How does a small protein grip a surface that offers so few polar groups? The site on this target, a polyketide cyclase from Gammaproteobacteria, is mostly leucine and proline, with an arginine among them. The binder is an 86-residue minibinder. Structures and effects on binding are all computed here, not measured.

Target, possibly one domain of the enzyme: MPAQMQHSIDIARSPAEVYAFITQPWHWHHWHPSSRSARALVSELAVGDSFDEEIVVQPLAPLPPSLHRETHYQVLAAAPGQHWLCRGQMRDGWLEIRYQLQPSVVGTRLTRTLTFDVGGITRLMMPLLRRRQRLLSPVALSNLKSLLEAG

Starting binder: DNEHRDRVLLAVAAPFFVQLARYAGHDAELLRRYYEGFKRIFFEVQGEDGSISEREFNAALLAAARAEFGERDPELFRLVERVLNN

Predicted complex (target, then binder):
Amino acid sequence: MPAQMQHSIDIARSPAEVYAFITQPWHWHHWHPSSRSARALVSELAVGDSFDEEIVVQPLAPLPPSLHRETHYQVLAAAPGQHWLCRGQMRDGWLEIRYQLQPSVVGTRLTRTLTFDVGGITRLMMPLLRRRQRLLSPVALSNLKSLLEAG
Amino acid sequence: DNEHRDRVLLAVAAPFFVQLARYAGHDAELLRRYYEGFKRIFFEVQGEDGSISEREFNAALLAAARAEFGERDPELFRLVERVLNN
Repeated sequence: MPAQMQHSIDIARSPAEVYAFITQPWHWHHWHPSSRSARALVSELAVGDSFDEEIVVQPLAPLPPSLHRETHYQVLAAAPGQHWLCRGQMRDGWLEIRYQLQPSVVGTRLTRTLTFDVGGITRLMMPLLRRRQRLLSPVALSNLKSLLEAG
Repeated sequence: DNEHRDRVLLAVAAPFFVQLARYAGHDAELLRRYYEGFKRIFFEVQGEDGSISEREFNAALLAAARAEFGERDPELFRLVERVLNN
């Protein structure tokens, strides 16, 4: 059964500004602790475009063991300033990231939905993986807010 | 069905503890910190209605450590015994 979690945050920047930044995966490592690096052949990711990301998850953080995954994504939906959806495939699982943006009094209300599932032996670790990502998701959004509002 | 879920969780978790013990090596203070952190995470994931006691948790970790280190690194195994018996 896939894990799913959703978190929201208010960011004092326009929806267009927030959208432009969060849809550039090569910047995710600046704010999301599980993103190590990402690369794409295009500078603006629209429906049908692809990108790759190296994900590093430490399910027992701060304790040492880490899982590394190369993930190949396709963009499934893209409506600038409104929403963006990608689906990534790993050797032993998949994930989807959905961003939804609404104008708000302070600027933008950003909602991020993470859905993922893993198979094989890694599936036995789902409770630890779910716990870790549930802890990290609000931290990542807080980091994103601070980064965008500082610049 | 909590008992089955929790025993599967423990069976998956015990090899991670063996890995943590290997990382700590013969550094007793580091091993103790890893054990305490690992214990905290396990019982957080199991939840308040969990079926695995601390005694059962420690027994499973000791069994995994004995299987891995008992012959190959008896000093490390004895250290694990000390830490878990505190």

The target presents a loop (L60 to P65) and a helical patch (L124, M125, P127, L128, R131, L135), which face the binder's first two helices. Below, every residue numbered under 50 is the binder's, and the rest are the target's. Each candidate is built on, and compared with, the best design so far, called the template.

## Candidate 1

Q: Where does I41T, in helix 2, stand relative to the template?

A: Behind it in predicted binding. I41 rests against the target's L60 and R131, and with threonine the model finds no reliable placement for the binder. A smaller, more polar side chain probably covers this greasy spot less well. The starting design remains the template.

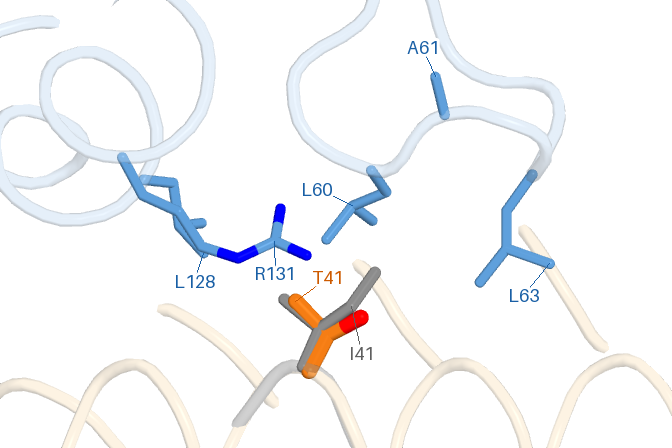
I41T overlaid on the template's pose near L60, L128 and R131, with the old side chain gray, the new one orange and target residues blue. Dashes in these pictures mark polar contacts in a single prediction; a bond that most other predictions lack is treated as absent in the text.

## Candidate 2

Q: Is A13M, in helix 1, worth pursuing?

A: Yes, it is predicted to bind far better. Alanine makes no lasting contact, whereas methionine reaches the target's L128, plausibly filling a gap with its flexible, nonpolar chain. F38 also gains L63, while L9 loses P127. A13M joins the template.

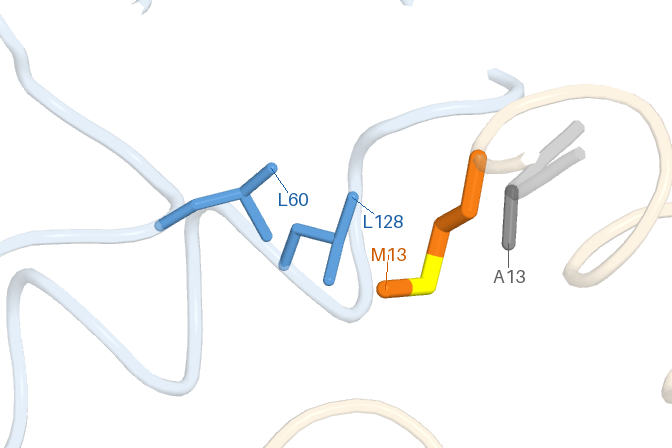
A13M with the target's L60 and L128.

## Candidate 3

Q: What do Y34R and F43Y, both in helix 2, do to binding?

A: They impair it in the model. Y34 lies against L63 and P64, but arginine keeps only L63. Y23 also loses P64, and F38 loses L60. Position 43 has no persistent contact either way, so Y34R is the likelier cause, though this is not isolated. Both are dropped.

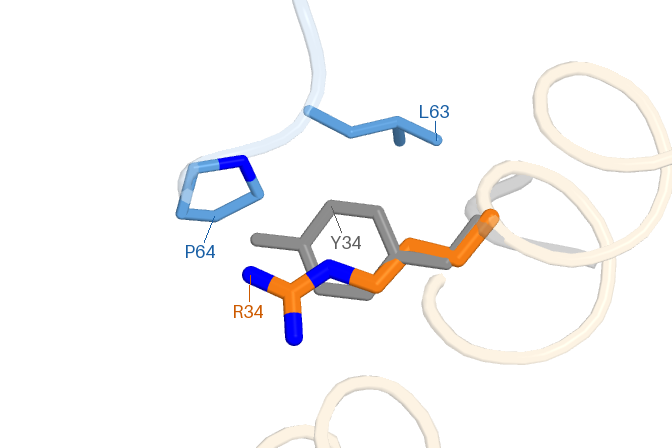
Y34R with the target's L63 and P64.

## Candidate 4

Q: Good or bad for binding: F16N with Y34R?

A: Very bad, by prediction, and neither is kept. F16, in helix 1, bridges the loop (L60, P65) and the helical patch (M125). With both rings gone, no convincing complex forms. The drop exceeds that of the previous Y34R candidate, suggesting that small, polar asparagine is a poor replacement.

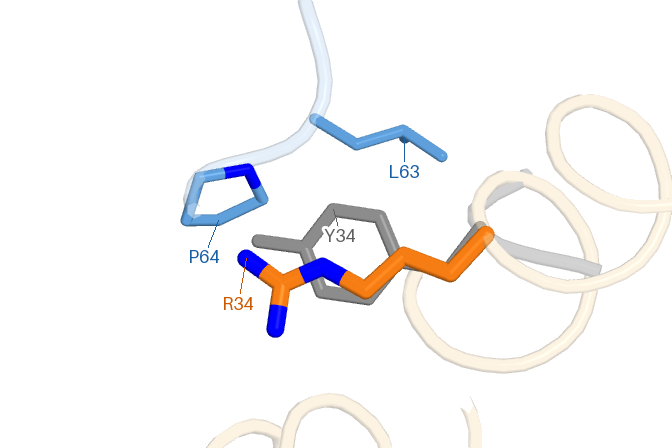
Y34R overlaid on the template's pose beside the target's L63 and P64.

## Candidate 5

Q: True or false: K39R, in helix 2, binds less tightly than the template.

A: False; predicted binding is roughly equal. Neither side chain engages the target consistently, and the positive charge is conserved. K39 stays.

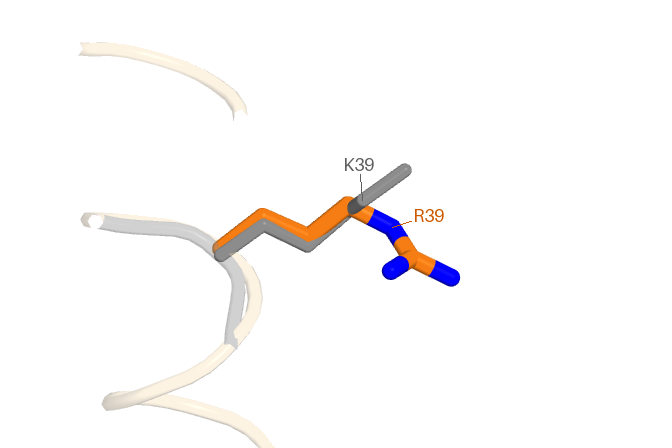
K39R, with no target residue near enough to draw.

## Candidate 6

Q: How does Y23V, in helix 1, compare with the template?

A: The two are level in predicted binding. Tyrosine leans on P64, and the shorter valine loses that contact, which therefore seems to contribute little. The template is unchanged.

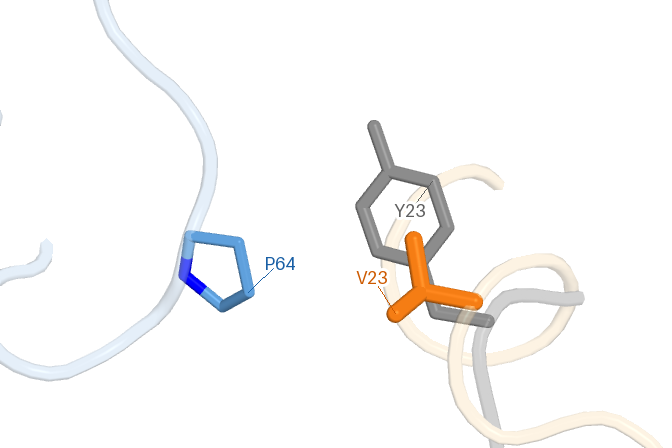
Y23V with the target's P64.

## Candidate 7

Q: Is L20K with E44S worth pursuing?

A: No, it is predicted to bind far worse, with no dependable docking arrangement. L20, in helix 1, nestles against L63, P64 and P65, while E44, in helix 2, forms a salt bridge with R131. Lysine brings charge to a nonpolar spot, and serine cannot form the ion pair. Either could be responsible, and both are discarded.

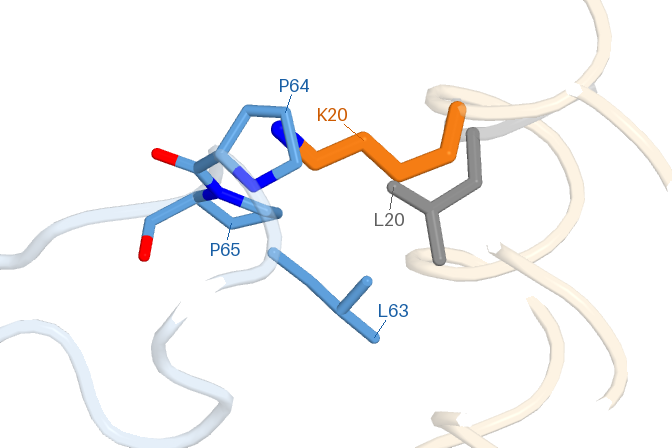
L20K overlaid on the template's pose beside the target's L63, P64 and P65.

## Candidate 8

Q: What do L9Y and Y23S, both in helix 1, do to binding?

A: They weaken predicted binding and are set aside. L9 only grazes L128, and tyrosine settles on P127 instead. Serine retains just a trace of the P64 contact. Meanwhile F16 loses P65, and F38 loses L63. Since shortening position 23 cost nothing before, suspicion falls on the bulky Y9, although this pair cannot settle it.

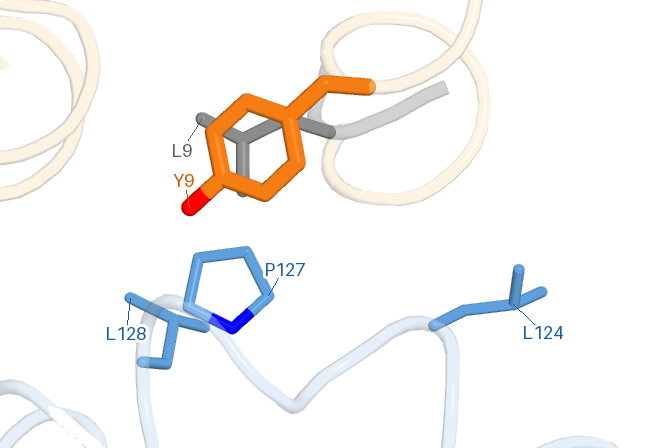
L9Y with the target's L124, P127 and L128.

## Candidate 9

Q: Good or bad for binding: F38D, in helix 2?

A: Very bad, the prediction says. F38 covers L60 and L63, and with aspartate the binder has no well-defined position. Burying a carboxylate against leucines would strip its water without offering a partner. F38 stays.

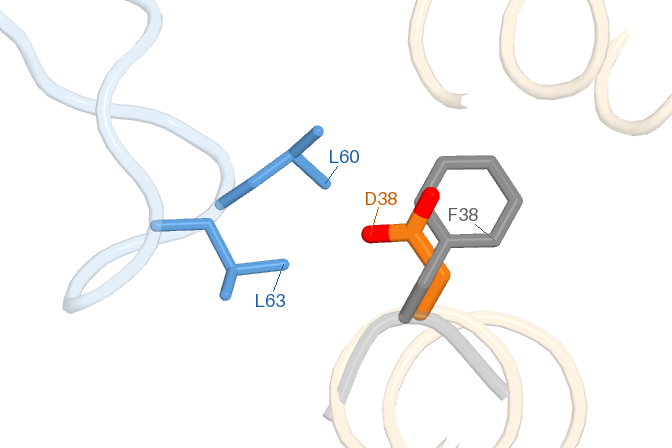
F38D overlaid on the template's pose beside the target's L60 and L63.

## Candidate 10

Q: True or false: I41Y binds less tightly than the template.

A: True, far less tightly in the model, which cannot place the binder with confidence. The space by L60 and R131 may be too tight for a ring and unwelcoming to its hydroxyl. With both threonine and tyrosine falling short, I41 stays.

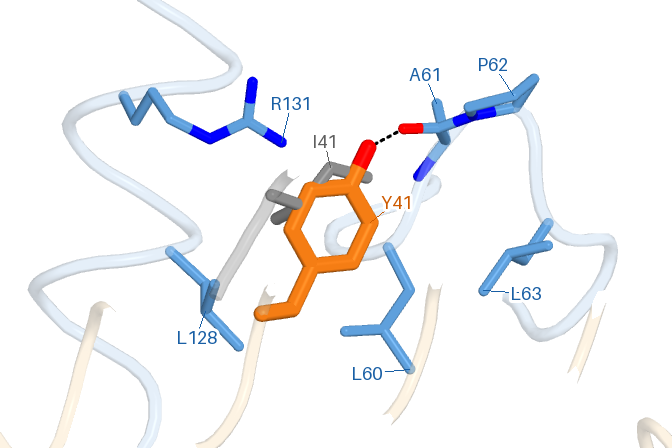
I41Y with target residues including L60, L63, L128 and R131.

## Candidate 11

Q: Where does Y23R with F38L stand relative to the template?

A: Ahead of it in predicted binding. R23 still touches P64, and L38 still touches L60 and L63, so the contacts do not explain the gain, and neither substitution can be credited alone. Leucine does preserve the nonpolar character that aspartate removed. Both enter the template.

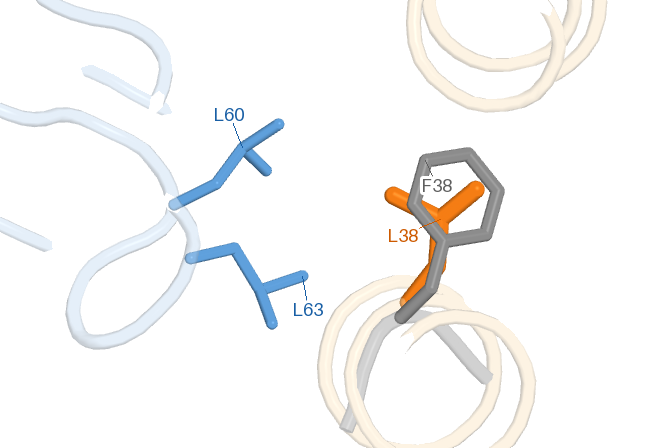
F38L with the target's L60 and L63.

## Candidate 12

Q: Is E44D worth pursuing?

A: Not for binding, which is predicted to stay about the same. Although shorter, aspartate keeps the contact and salt bridge with R131. Charge appears to matter more than exact length here. E44 stays.

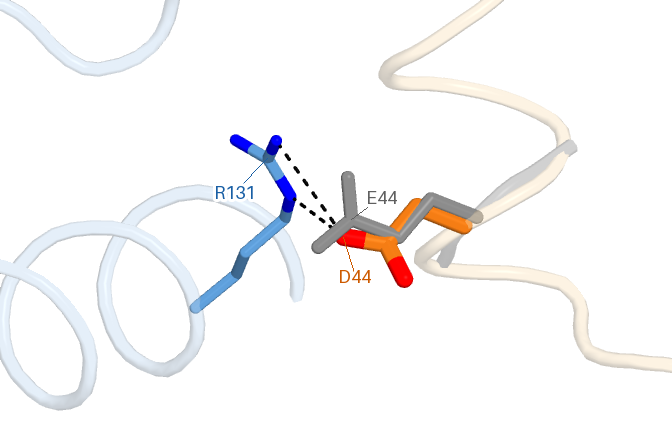
E44D with the target's R131.

## Candidate 13

Q: What does L20Y do to binding?

A: It enhances computed binding. Tyrosine keeps leucine's contacts with L63 and P64, gives up P65, and adds a hydrogen bond to the P64 backbone. Elsewhere Y34 loses P64, and L38 loses L63. Aromatic rings stack well on proline, so the ring, the hydrogen bond or both may help. L20Y is carried forward.

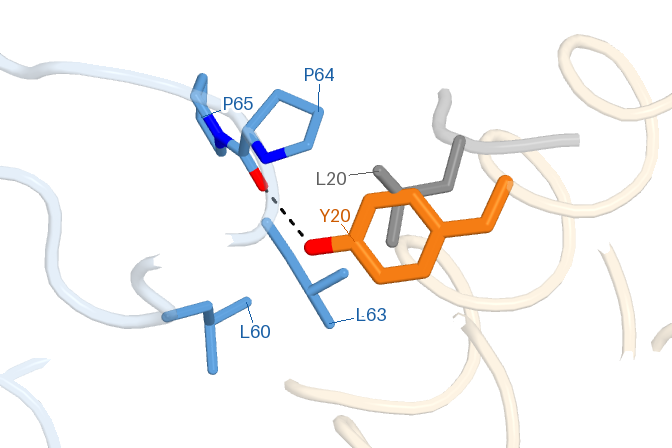
L20Y with the target's L60, L63, P64 and P65.

## Candidate 14

Q: Good or bad for binding: I41K?

A: Very bad, as modelled, with no trustworthy complex. Lysine would put a positive charge beside both the nonpolar L60 and the positive R131, where isoleucine sits without either penalty. It is rejected.

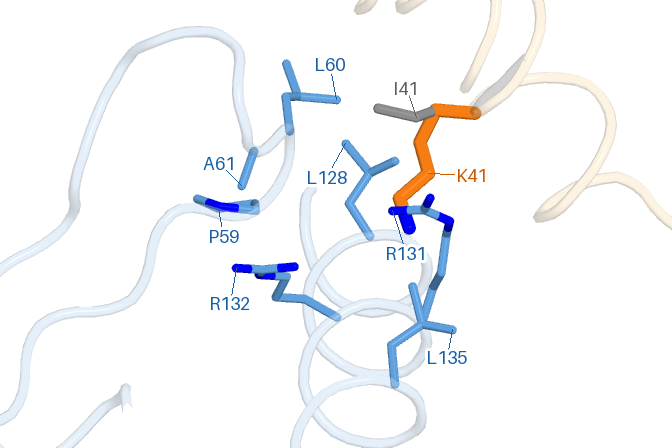
I41K overlaid on the template's pose near target residues including L60, L128, R131 and L135.

## Candidate 15

Q: True or false: E44W binds less tightly than the template.

A: True, and the predicted loss is large, leaving the binder's placement uncertain. Tryptophan removes the salt bridge to R131 and adds bulk. Given that aspartate is tolerated, the missing negative charge is a likely cause. E44 is retained.

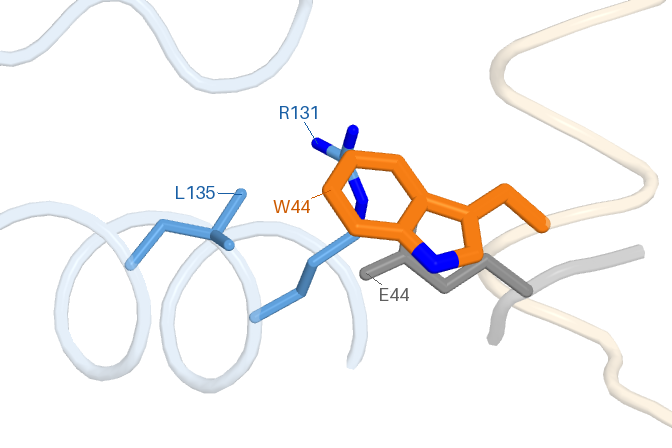
E44W with the target's R131 and L135.

## Candidate 16

Q: How does L9Y alone compare with the template?

A: It falls far behind in predicted binding. L9 now rests on L128, and tyrosine again goes to P127. V12 gains L128 and Y34 regains P64, but E44 loses its close packing with R131, and V45 loses P127. The ring seems to nudge helix 2 away from the helical patch, supporting the suspicion raised by candidate 8. L9 stays.

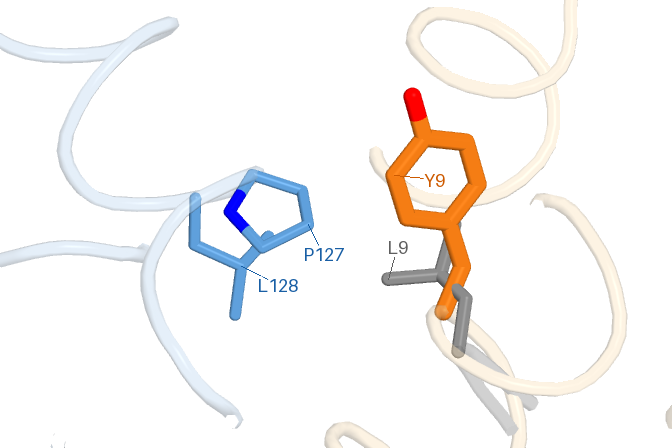
L9Y with the target's P127 and L128.

## Candidate 17

Q: Is R23I with I41T worth pursuing?

A: No, it is expected to bind worse. I23 lies against P64, which R23 only brushes, and T41 keeps contact with L60 and R131. Lost contacts therefore do not explain the decline. Since I41T alone was unfavorable earlier, poorer nonpolar coverage at 41 is the likelier reason. Neither is kept.

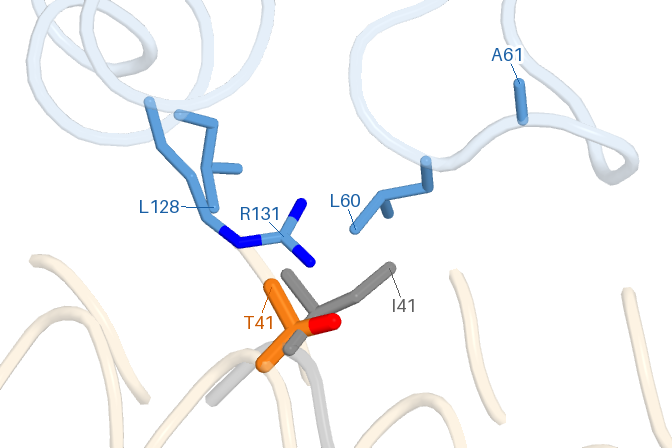
I41T with the target's L60, A61, L128 and R131.

## Candidate 18

Q: What does Y20F do to binding?

A: It leaves predicted binding about unchanged. Phenylalanine keeps P64 but loses L63 and the hydrogen bond. Y34, however, now touches P64 and bonds to its backbone. The hydroxyl at 20 thus looks dispensable, either because the ring does the work or because Y34 compensates. Y20 stays.

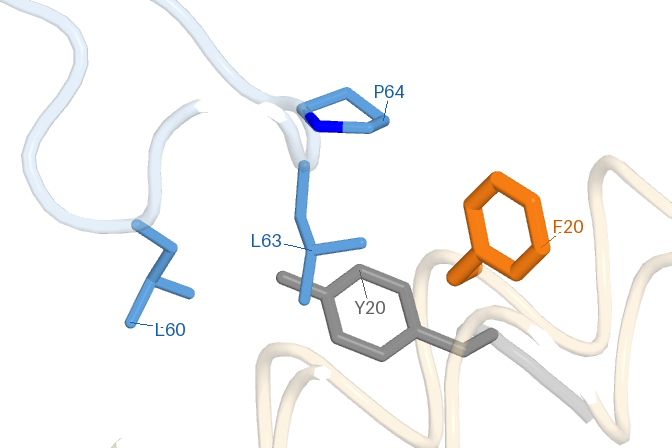
Y20F with the target's L60, L63 and P64.

## Candidate 19

Q: Good or bad for binding: Y34F with E44K?

A: Very bad, according to the model, which yields no reliable complex. Y34 touches L63, and phenylalanine removes only its hydroxyl. Lysine at 44 would turn attraction to R131 into repulsion, making it the stronger suspect, though the two are not separated. Both are dropped.

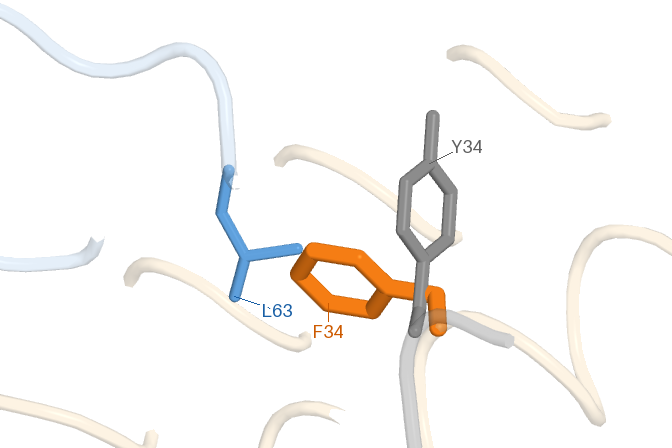
Y34F with the target's L63.

## What the target asks of a binder

The best design is candidate 13, carrying A13M, L20Y, Y23R and F38L. It is predicted to bind far better than the start, with a confidently modelled interface.

Final binder: DNEHRDRVLLAVMAPFFVQYARRAGHDAELLRRYYEGLKRIFFEVQGEDGSISEREFNAALLAAARAEFGERDPELFRLVERVLNN

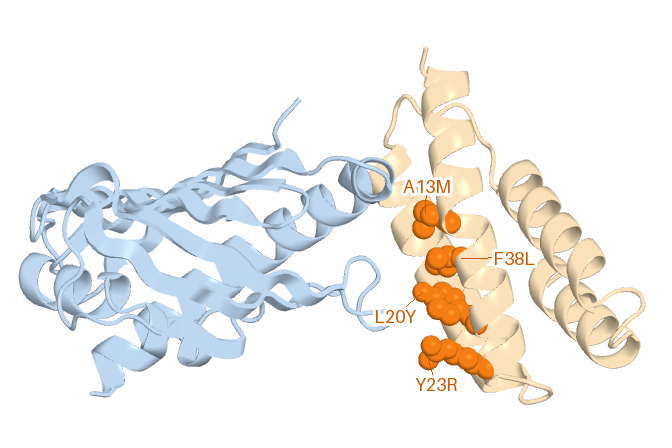
The final complex, with the target pale blue, the binder pale orange and side chains that differ from the start as orange spheres.

The predictions favor nonpolar coverage of both the loop and the helical patch. On binder helix 1, that means methionine at 13 and leucine at 9 against L128, V12 against L124, and F16 spanning L60, P65 and M125. Position 20 does best with an aromatic ring against P64, while position 23 appears tolerant.

On helix 2, they favor Y34 by L63, leucine or phenylalanine at 38 by L60, and isoleucine at 41 between L60 and R131. Position 44 calls for an acid, glutamate or aspartate, to pair with R131, with V45 alongside. The binder's R40 also lies near R131, a possible repulsion that remains untested.

The predictions argue against charged or small polar side chains at 38 and 41, tyrosine at 9 or 41, and loss of the acid at 44. Polar or charged replacements at 16, 20 and 34 also look unfavorable, though these appear only in paired substitutions.